User: The target is a DUF465 domain-containing protein from Pseudomonadota: MSLEKQSELRQQLLLLQDEHRAIECTIDEEQLNPLPDQLLMQRHKRRKLQIKEQIVNIENKLLPDIIA

The starting antibody Fv, numbered sequentially along each chain, is: VH: QVQLVQSGAEVKKPGASVKVSCKASGYTFTTYEMHWVRQAPGQGLEWMGETFPRDGGTTYNEKFKGKATMTRDTSTSTAYMELSSLRSEDTAVYYCTIDLNVVTSEWYWGQGTLVTVSS VL: DIVMTQTPLSLSVTPGQPASISCRSSQSLLTSNGFSSLEWYLQKPGQSPKLLIYKASNRASGVPDRFSGSGSGTGFTLKISRVEAEDVGVYYCFQELHVPPTFGGGTKLEIK

Co-folded model of the target and the binder:
Amino acid sequence: MSLEKQSELRQQLLLLQDEHRAIECTIDEEQLNPLPDQLLMQRHKRRKLQIKEQIVNIENKLLPDIIA
Amino acid sequence: QVQLVQSGAEVKKPGASVKVSCKASGYTFTTYEMHWVRQAPGQGLEWMGETFPRDGGTTYNEKFKGKATMTRDTSTSTAYMELSSLRSEDTAVYYCTIDLNVVTSEWYWGQGTLVTVSS
Amino acid sequence: DIVMTQTPLSLSVTPGQPASISCRSSQSLLTSNGFSSLEWYLQKPGQSPKLLIYKASNRASGVPDRFSGSGSGTGFTLKISRVEAEDVGVYYCFQELHVPPTFGGGTKLEIK
Repeated sequence: MSLEKQSELRQQLLLLQDEHRAIECTIDEEQLNPLPDQLLMQRHKRRKLQIKEQIVNIENKLLPDIIA
Repeated sequence: QVQLVQSGAEVKKPGASVKVSCKASGYTFTTYEMHWVRQAPGQGLEWMGETFPRDGGTTYNEKFKGKATMTRDTSTSTAYMELSSLRSEDTAVYYCTIDLNVVTSEWYWGQGTLVTVSS
Repeated sequence: DIVMTQTPLSLSVTPGQPASISCRSSQSLLTSNGFSSLEWYLQKPGQSPKLLIYKASNRASGVPDRFSGSGSGTGFTLKISRVEAEDVGVYYCFQELHVPPTFGGGTKLEIK
């Protein structure tokens, strides 16, 4: 796998990590709602699962950083 | 490569039922909602509902509750939509579709299944 | 249900000329993250719909840069800077922020 492909995967990982933090924030905010939208909460939790899967898939394709 | 392959066209009489299949490949079937969208001849697109294959949970558009039943078989990675008590207004192309990109939107669509209901 | 209203219903364009399609939602599509959850699709004759634009203004992978989206909240526009023959089809706006997800009525693009 080329260095260019590795760089693309690392960029995708950063975007997924940002999305993971955003969806966790959204879920936490909705959990504090006294009248929560159950369908919306269900969709958010499923999205979180999807994000986690894609993070793991990318991490399995990354080569170790020589400095790390 | 992600692929959704639907069952072939069906011709049915009013009052019958039909079951459309959508076989998925190229991704983890259980993790992503399978959506169903219909398009009547010469008309626009209409979201019918979704199934979450991991647990079989469904959300239906209220318009199609009682008309459509959405199921799946995780052992064959296949989603199903059954339409009951068919009427001529159920004549349409039915699509299965999924969104696999959690950062953007990246929808993959089946080729469509034409269901014709005629007396 | 969120109503998505597209204008015009059809559009006939000379190749090489620009085209513009509008979509208005009956409720705001603005998310708490500051993005508008609005997508644009093209359905070419005899084909399944294909995504062009997501989050109102971002081009999907493989979509030419002559396509651009703009707008926020309730009003959105898809522009094609130079229409080509392969752009023929029906364009739909779509939202899934609110349940049920809904499509616009479609705008048919034809070549003069």

Expert: All structures and binding changes here are computed predictions, unconfirmed by measurement.

User: Should I expect heavy-chain Y32L to leave binding intact, or change it?

Expert: Change it, much for the worse, by prediction. Heavy-chain Tyr32 in CDR-H1 rests against the target's Gln50 and hydrogen-bonds to its Glu53 and Gln54. Leucine's side chain cannot make those bonds, which may explain why no reliable pose emerges.

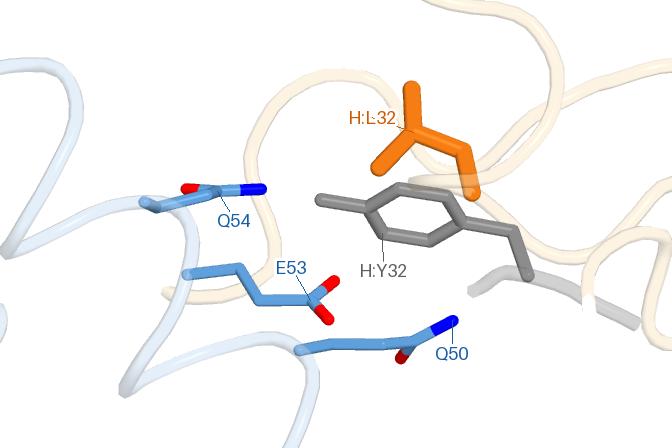
Heavy-chain Y32L, with the old side chain gray, the new one orange, and target Gln50, Glu53 and Gln54 blue. In every panel, a dashed line is a polar contact in that particular model; some don't hold up in repeat predictions, and the text doesn't count them.

User: Does heavy-chain Y32L + E50K + V102M with light-chain E96Y improve binding, or is it a liability?

Expert: It's a large predicted liability. Heavy-chain Glu50 forms salt bridges with target Arg43 and Arg46, and light-chain Glu96 also pairs with that Arg43. Removing both acids probably hurts, but the pose is uncertain, and Y32L is already costly alone.

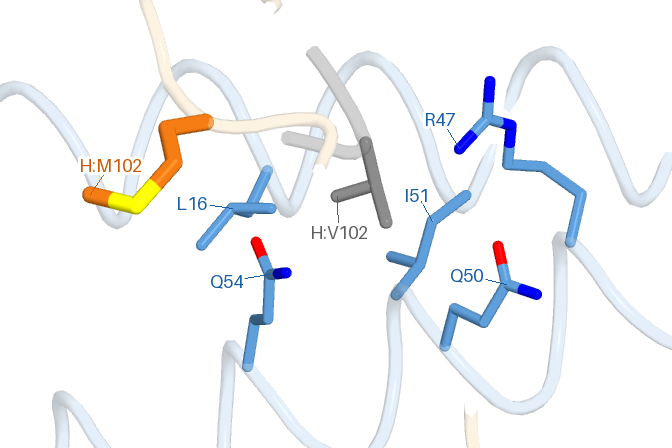
Heavy-chain V102M, overlaid on the earlier pose, near target Arg47 and Ile51.

User: Does binding get worse or better with heavy-chain T59D?

Expert: Far worse, the prediction says. Heavy-chain Thr59 in CDR-H2 only grazes target Leu39 and Gln42, and the variant cannot be placed reliably. Such slight contacts don't explain the loss.

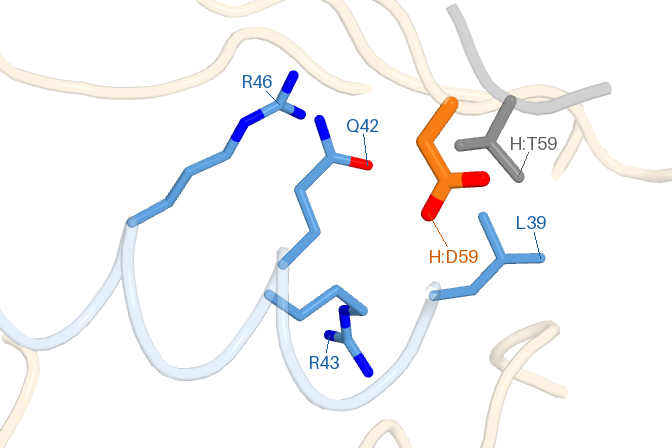
Heavy-chain T59D near target Leu39 and Gln42.

User: Would heavy-chain T28D + Y32S + E50R + V103A change binding?

Expert: Yes, it is expected to fall sharply. Arginine replaces the acid facing target Arg43 and Arg46, inviting repulsion. The tyrosine also goes, and alanine shortens the side chain against target Leu15 and Leu16. The pose is unresolved, and no swap can be singled out.

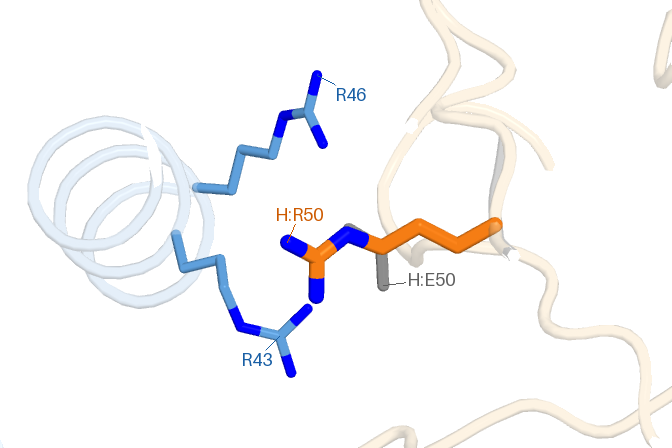
Heavy-chain E50R, overlaid on the earlier pose, near target Arg43 and Arg46.

User: Is heavy-chain Y32H + F52W + V102F an improvement or a liability?

Expert: A predicted liability, with no dependable pose. Heavy-chain Val102 in CDR-H3 nestles among target Arg47, Gln50, Ile51 and Gln54. Phenylalanine might crowd them, or histidine might miss the tyrosine's hydrogen bonds.

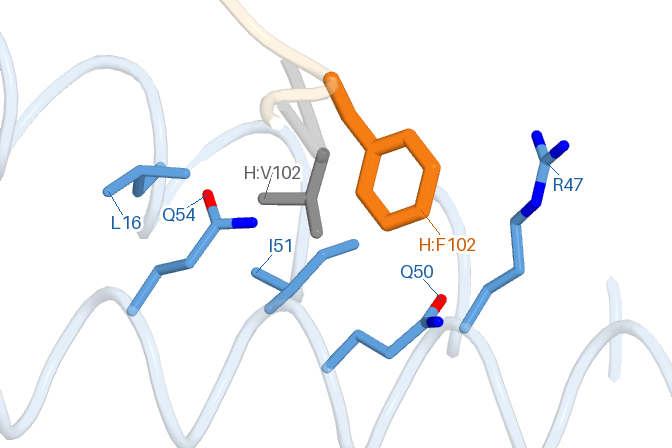
Heavy-chain V102F near target Arg47, Gln50, Ile51 and Gln54.

User: Is binding worse or better with heavy-chain R54W?

Expert: Much worse, as modelled. Heavy-chain Arg54 in CDR-H2 lies against target Leu49. A rigid ring may fit less easily than flexible arginine, though there is no trustworthy pose to check.

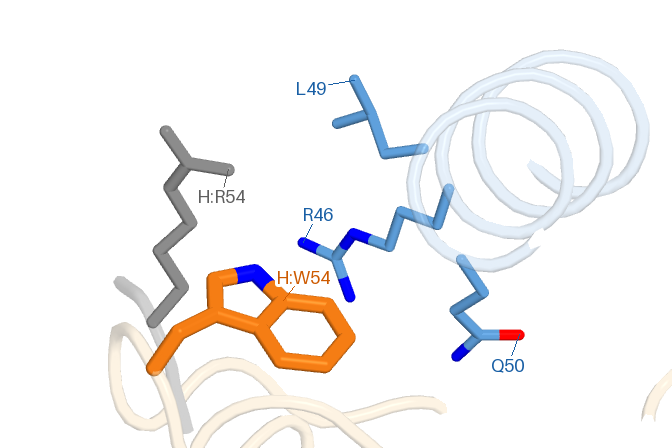
Heavy-chain R54W near target Leu49.

User: Should I expect heavy-chain Y32K + F52Y + V102L to leave binding intact?

Expert: No, expect a large drop. The original residues meet the target helix from Arg46 to Gln54, while the variant's placement is uncertain. Losing the tyrosine could suffice, obscuring what the other swaps do.

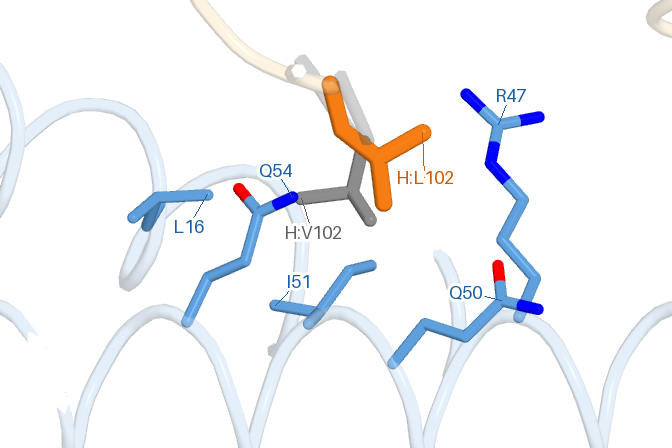
Heavy-chain V102L near target Gln50, Ile51 and Gln54.

User: Does heavy-chain P53L + R54H with light-chain H98Q help or hurt?

Expert: It hurts predicted binding and leaves the pose unsettled. Of these positions, only heavy-chain Arg54 has a steady contact, with target Leu49. Replacing it could matter, as could freeing the loop from proline's constraint.

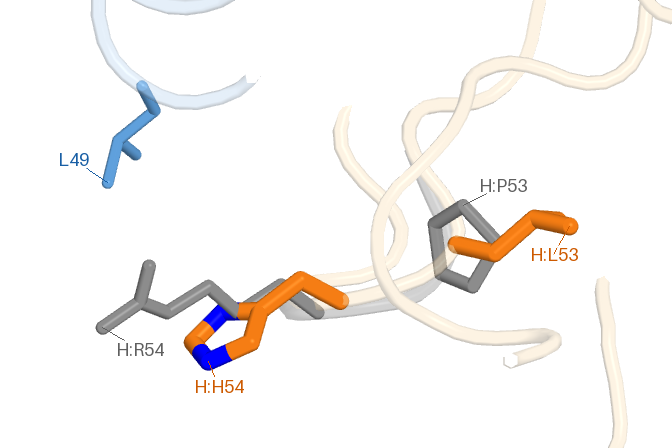
Heavy-chain P53L + R54H near target Leu49.

User: Does binding get worse or better with heavy-chain F52W alone?

Expert: Better, by prediction. Phenylalanine in CDR-H2 lies against target Arg46, and the larger tryptophan also reaches target Leu49. That broader cover seems to outweigh lost packing of heavy-chain Arg54 on target Leu49 and heavy-chain Val102 on target Arg47. This becomes the best design so far.

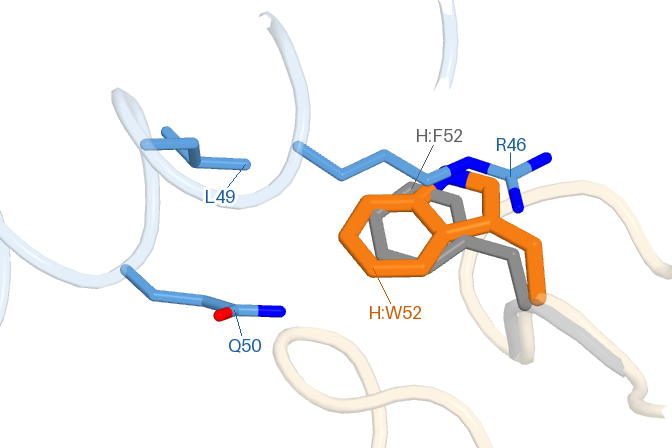
Heavy-chain F52W near target Arg46 and Leu49.

User: On that design, would heavy-chain D99L + V102L with light-chain L97I change binding?

Expert: Yes, for the better, as computed, so all three carry forward. Heavy-chain Leu102 keeps valine's contacts with target Gln50, Ile51 and Gln54, trading the Leu16 contact and a backbone hydrogen bond to Arg47 for packing against that arginine. Heavy-chain Leu99 brushes it too, and light-chain Glu96 gains a salt bridge to it. Light-chain Ile97 skims target Leu40, as leucine does. A better fit around target Arg47 is plausible, but no swap is isolated.

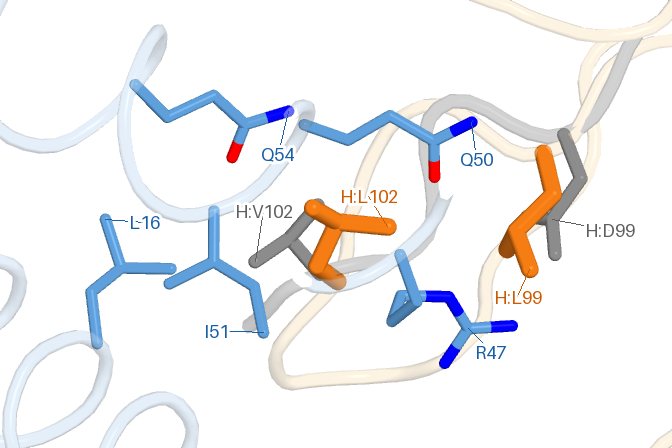
Heavy-chain D99L + V102L near target Arg47, Gln50, Ile51 and Gln54.

User: Does heavy-chain Y32M + T59S with light-chain E96Y + P101L improve binding, or is it a liability?

Expert: It's a predicted liability. Methionine still touches target Gln50 but loses the hydrogen bonds to Glu53 and Gln54. Light-chain Tyr96 gives up the salt bridge to target Arg47, and heavy-chain Thr31 loses contacts. A new hydrogen bond from light-chain Asn33 to target Asp18 apparently cannot compensate.

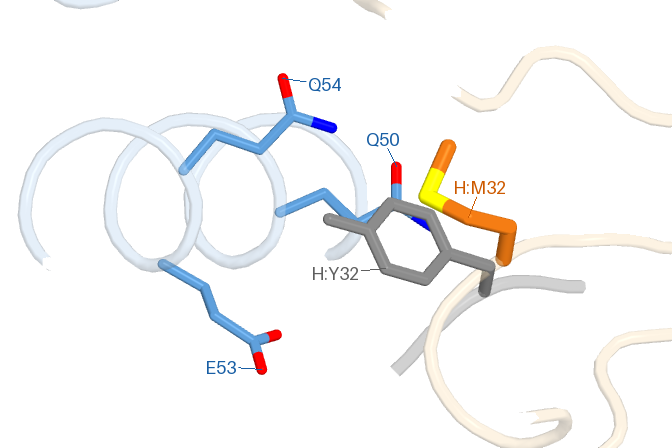
Heavy-chain Y32M near target Gln50, Glu53 and Gln54.

User: Is binding worse or better with heavy-chain W52F + L102V + W107R?

Expert: Far worse, the prediction says. Phenylalanine loses target Leu49, valine loses target Gln50 and Gln54, and light-chain Glu96 no longer pairs with target Arg47. Reduced packing is a likely cause, although W107R, without steady target contact before or after, could act indirectly.

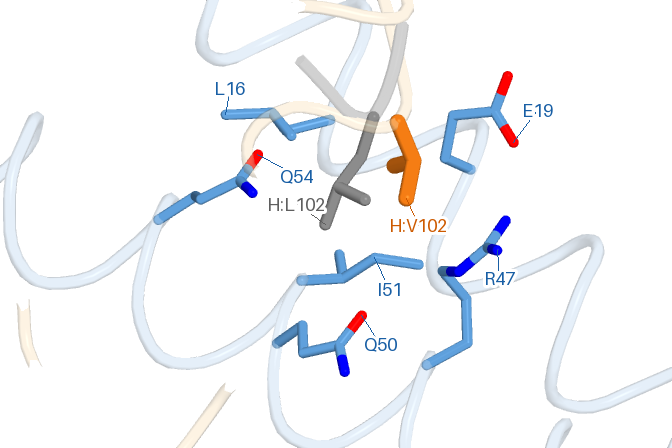
Heavy-chain L102V near target Arg47, Gln50 and Gln54.

User: Should heavy-chain E50D with light-chain S32G + N33D leave binding intact, or change it?

Expert: Leave it about intact, as modelled, so the best design so far stands. The shorter heavy-chain Asp50 keeps the bridge to target Arg43 but not Arg46. Light-chain Gly32 loses serine's hydrogen bond to target Thr26, while light-chain Asp33 meets target Ala22 but nears the like-charged Glu19. The contacts don't explain why this costs so little.

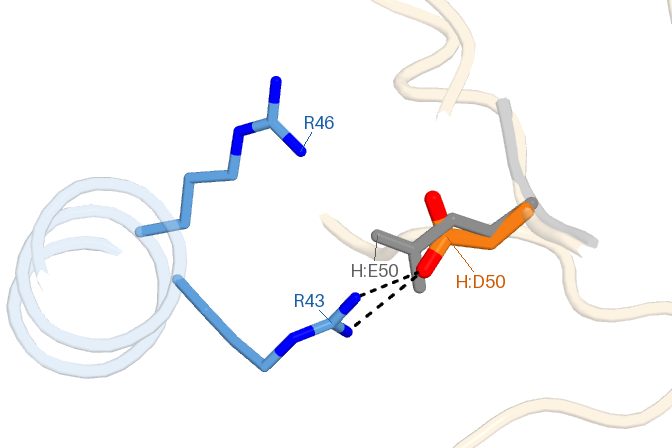
Heavy-chain E50D near target Arg43 and Arg46.

User: Does heavy-chain T31I + L100F with light-chain S32V + V99I help or hurt?

Expert: It helps predicted binding, giving a new best design so far. Heavy-chain Ile31 loses a hydrogen bond to target Glu53 but still lies against it and Leu49. Heavy-chain Phe100 adds packing to its backbone bond with target Gln54.

Light-chain Val32 exchanges a hydrogen bond for contact with target Cys25, Thr26 and Glu29, while light-chain Asn33 gains bonds to target Thr26 and Ala22's backbone. Light-chain Ile99 extends from target Arg43 to Leu39 and Leu40. Wider packing probably drives this step, though individual shares are unknown.

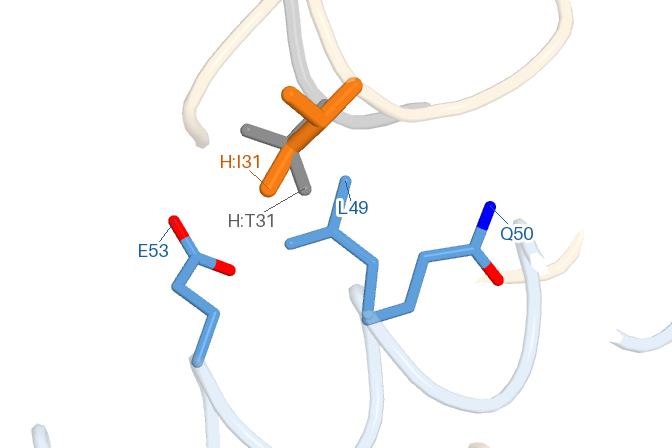
Heavy-chain T31I near target Leu49, Gln50 and Glu53.

User: Does binding get worse or better with heavy-chain Y32F?

Expert: Worse, by prediction. The ring stays against target Gln50, but the hydrogen bonds to its Glu53 and Gln54 vanish. Only the hydroxyl is removed, which suggests those bonds matter.

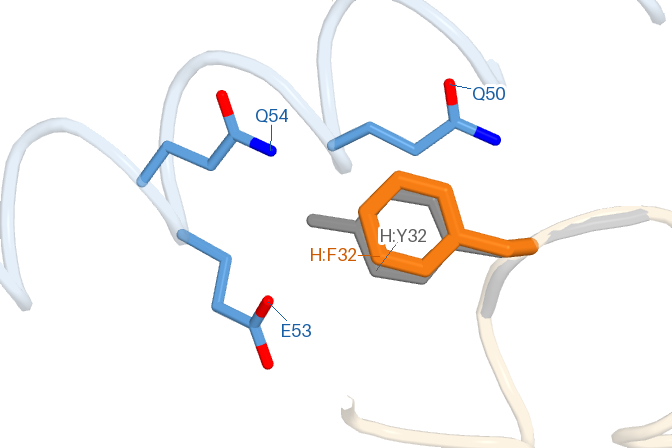
Heavy-chain Y32F near target Gln50, Glu53 and Gln54.

User: Would heavy-chain E50I + T59G with light-chain I97A leave binding intact?

Expert: No, a steep loss is predicted, with no reliable pose. Isoleucine cannot form salt bridges with target Arg43 and Arg46. The other positions only graze target Leu39 and Leu40, but T59D's result cautions against dismissing them.

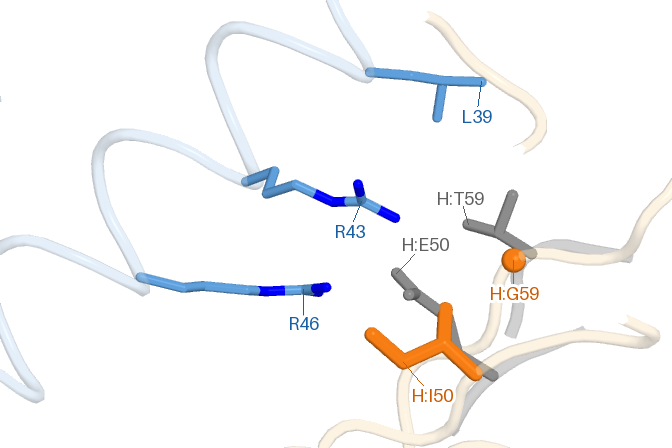
Heavy-chain E50I + T59G, overlaid on the earlier pose, near target Leu39, Arg43 and Arg46.

User: Which design is best overall?

Expert: The one carrying heavy-chain T31I + F52W + D99L + L100F + V102L and light-chain S32V + L97I + V99I. Its interface is confidently modelled, and its predicted binding is far better than the starting design's.

Its sequence is: VH: QVQLVQSGAEVKKPGASVKVSCKASGYTFTIYEMHWVRQAPGQGLEWMGETWPRDGGTTYNEKFKGKATMTRDTSTSTAYMELSSLRSEDTAVYYCTILFNLVTSEWYWGQGTLVTVSS VL: DIVMTQTPLSLSVTPGQPASISCRSSQSLLTVNGFSSLEWYLQKPGQSPKLLIYKASNRASGVPDRFSGSGSGTGFTLKISRVEAEDVGVYYCFQEIHIPPTFGGGTKLEIK

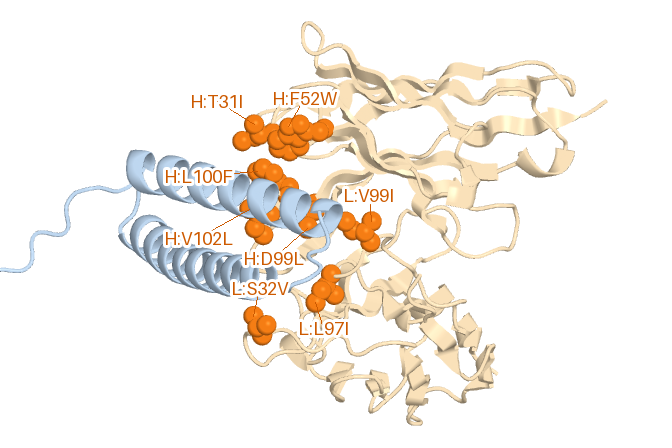
The final complex, with the target pale blue, the binder pale orange and changed side chains as orange spheres.

User: What does this target want from a binder?

Expert: The predictions favor polar anchors surrounded by generous packing. The anchors are heavy-chain Tyr32, bonding to target Glu53 and Gln54, and acids at heavy-chain 33 and 50 and light-chain 96, facing target Arg43 and Arg46.

For packing, they favor tryptophan at heavy-chain 52, across target Arg46 and Leu49. Grouped swaps also support nonpolar side chains along the target's helices: heavy-chain Ile31, Phe100 and Leu102, and light-chain Val32 and Ile99.

They argue against replacing heavy-chain Tyr32, even with phenylalanine, against heavy-chain T59D and R54W, and, from combined swaps only, against neutralizing or reversing the acids that face the target's arginines.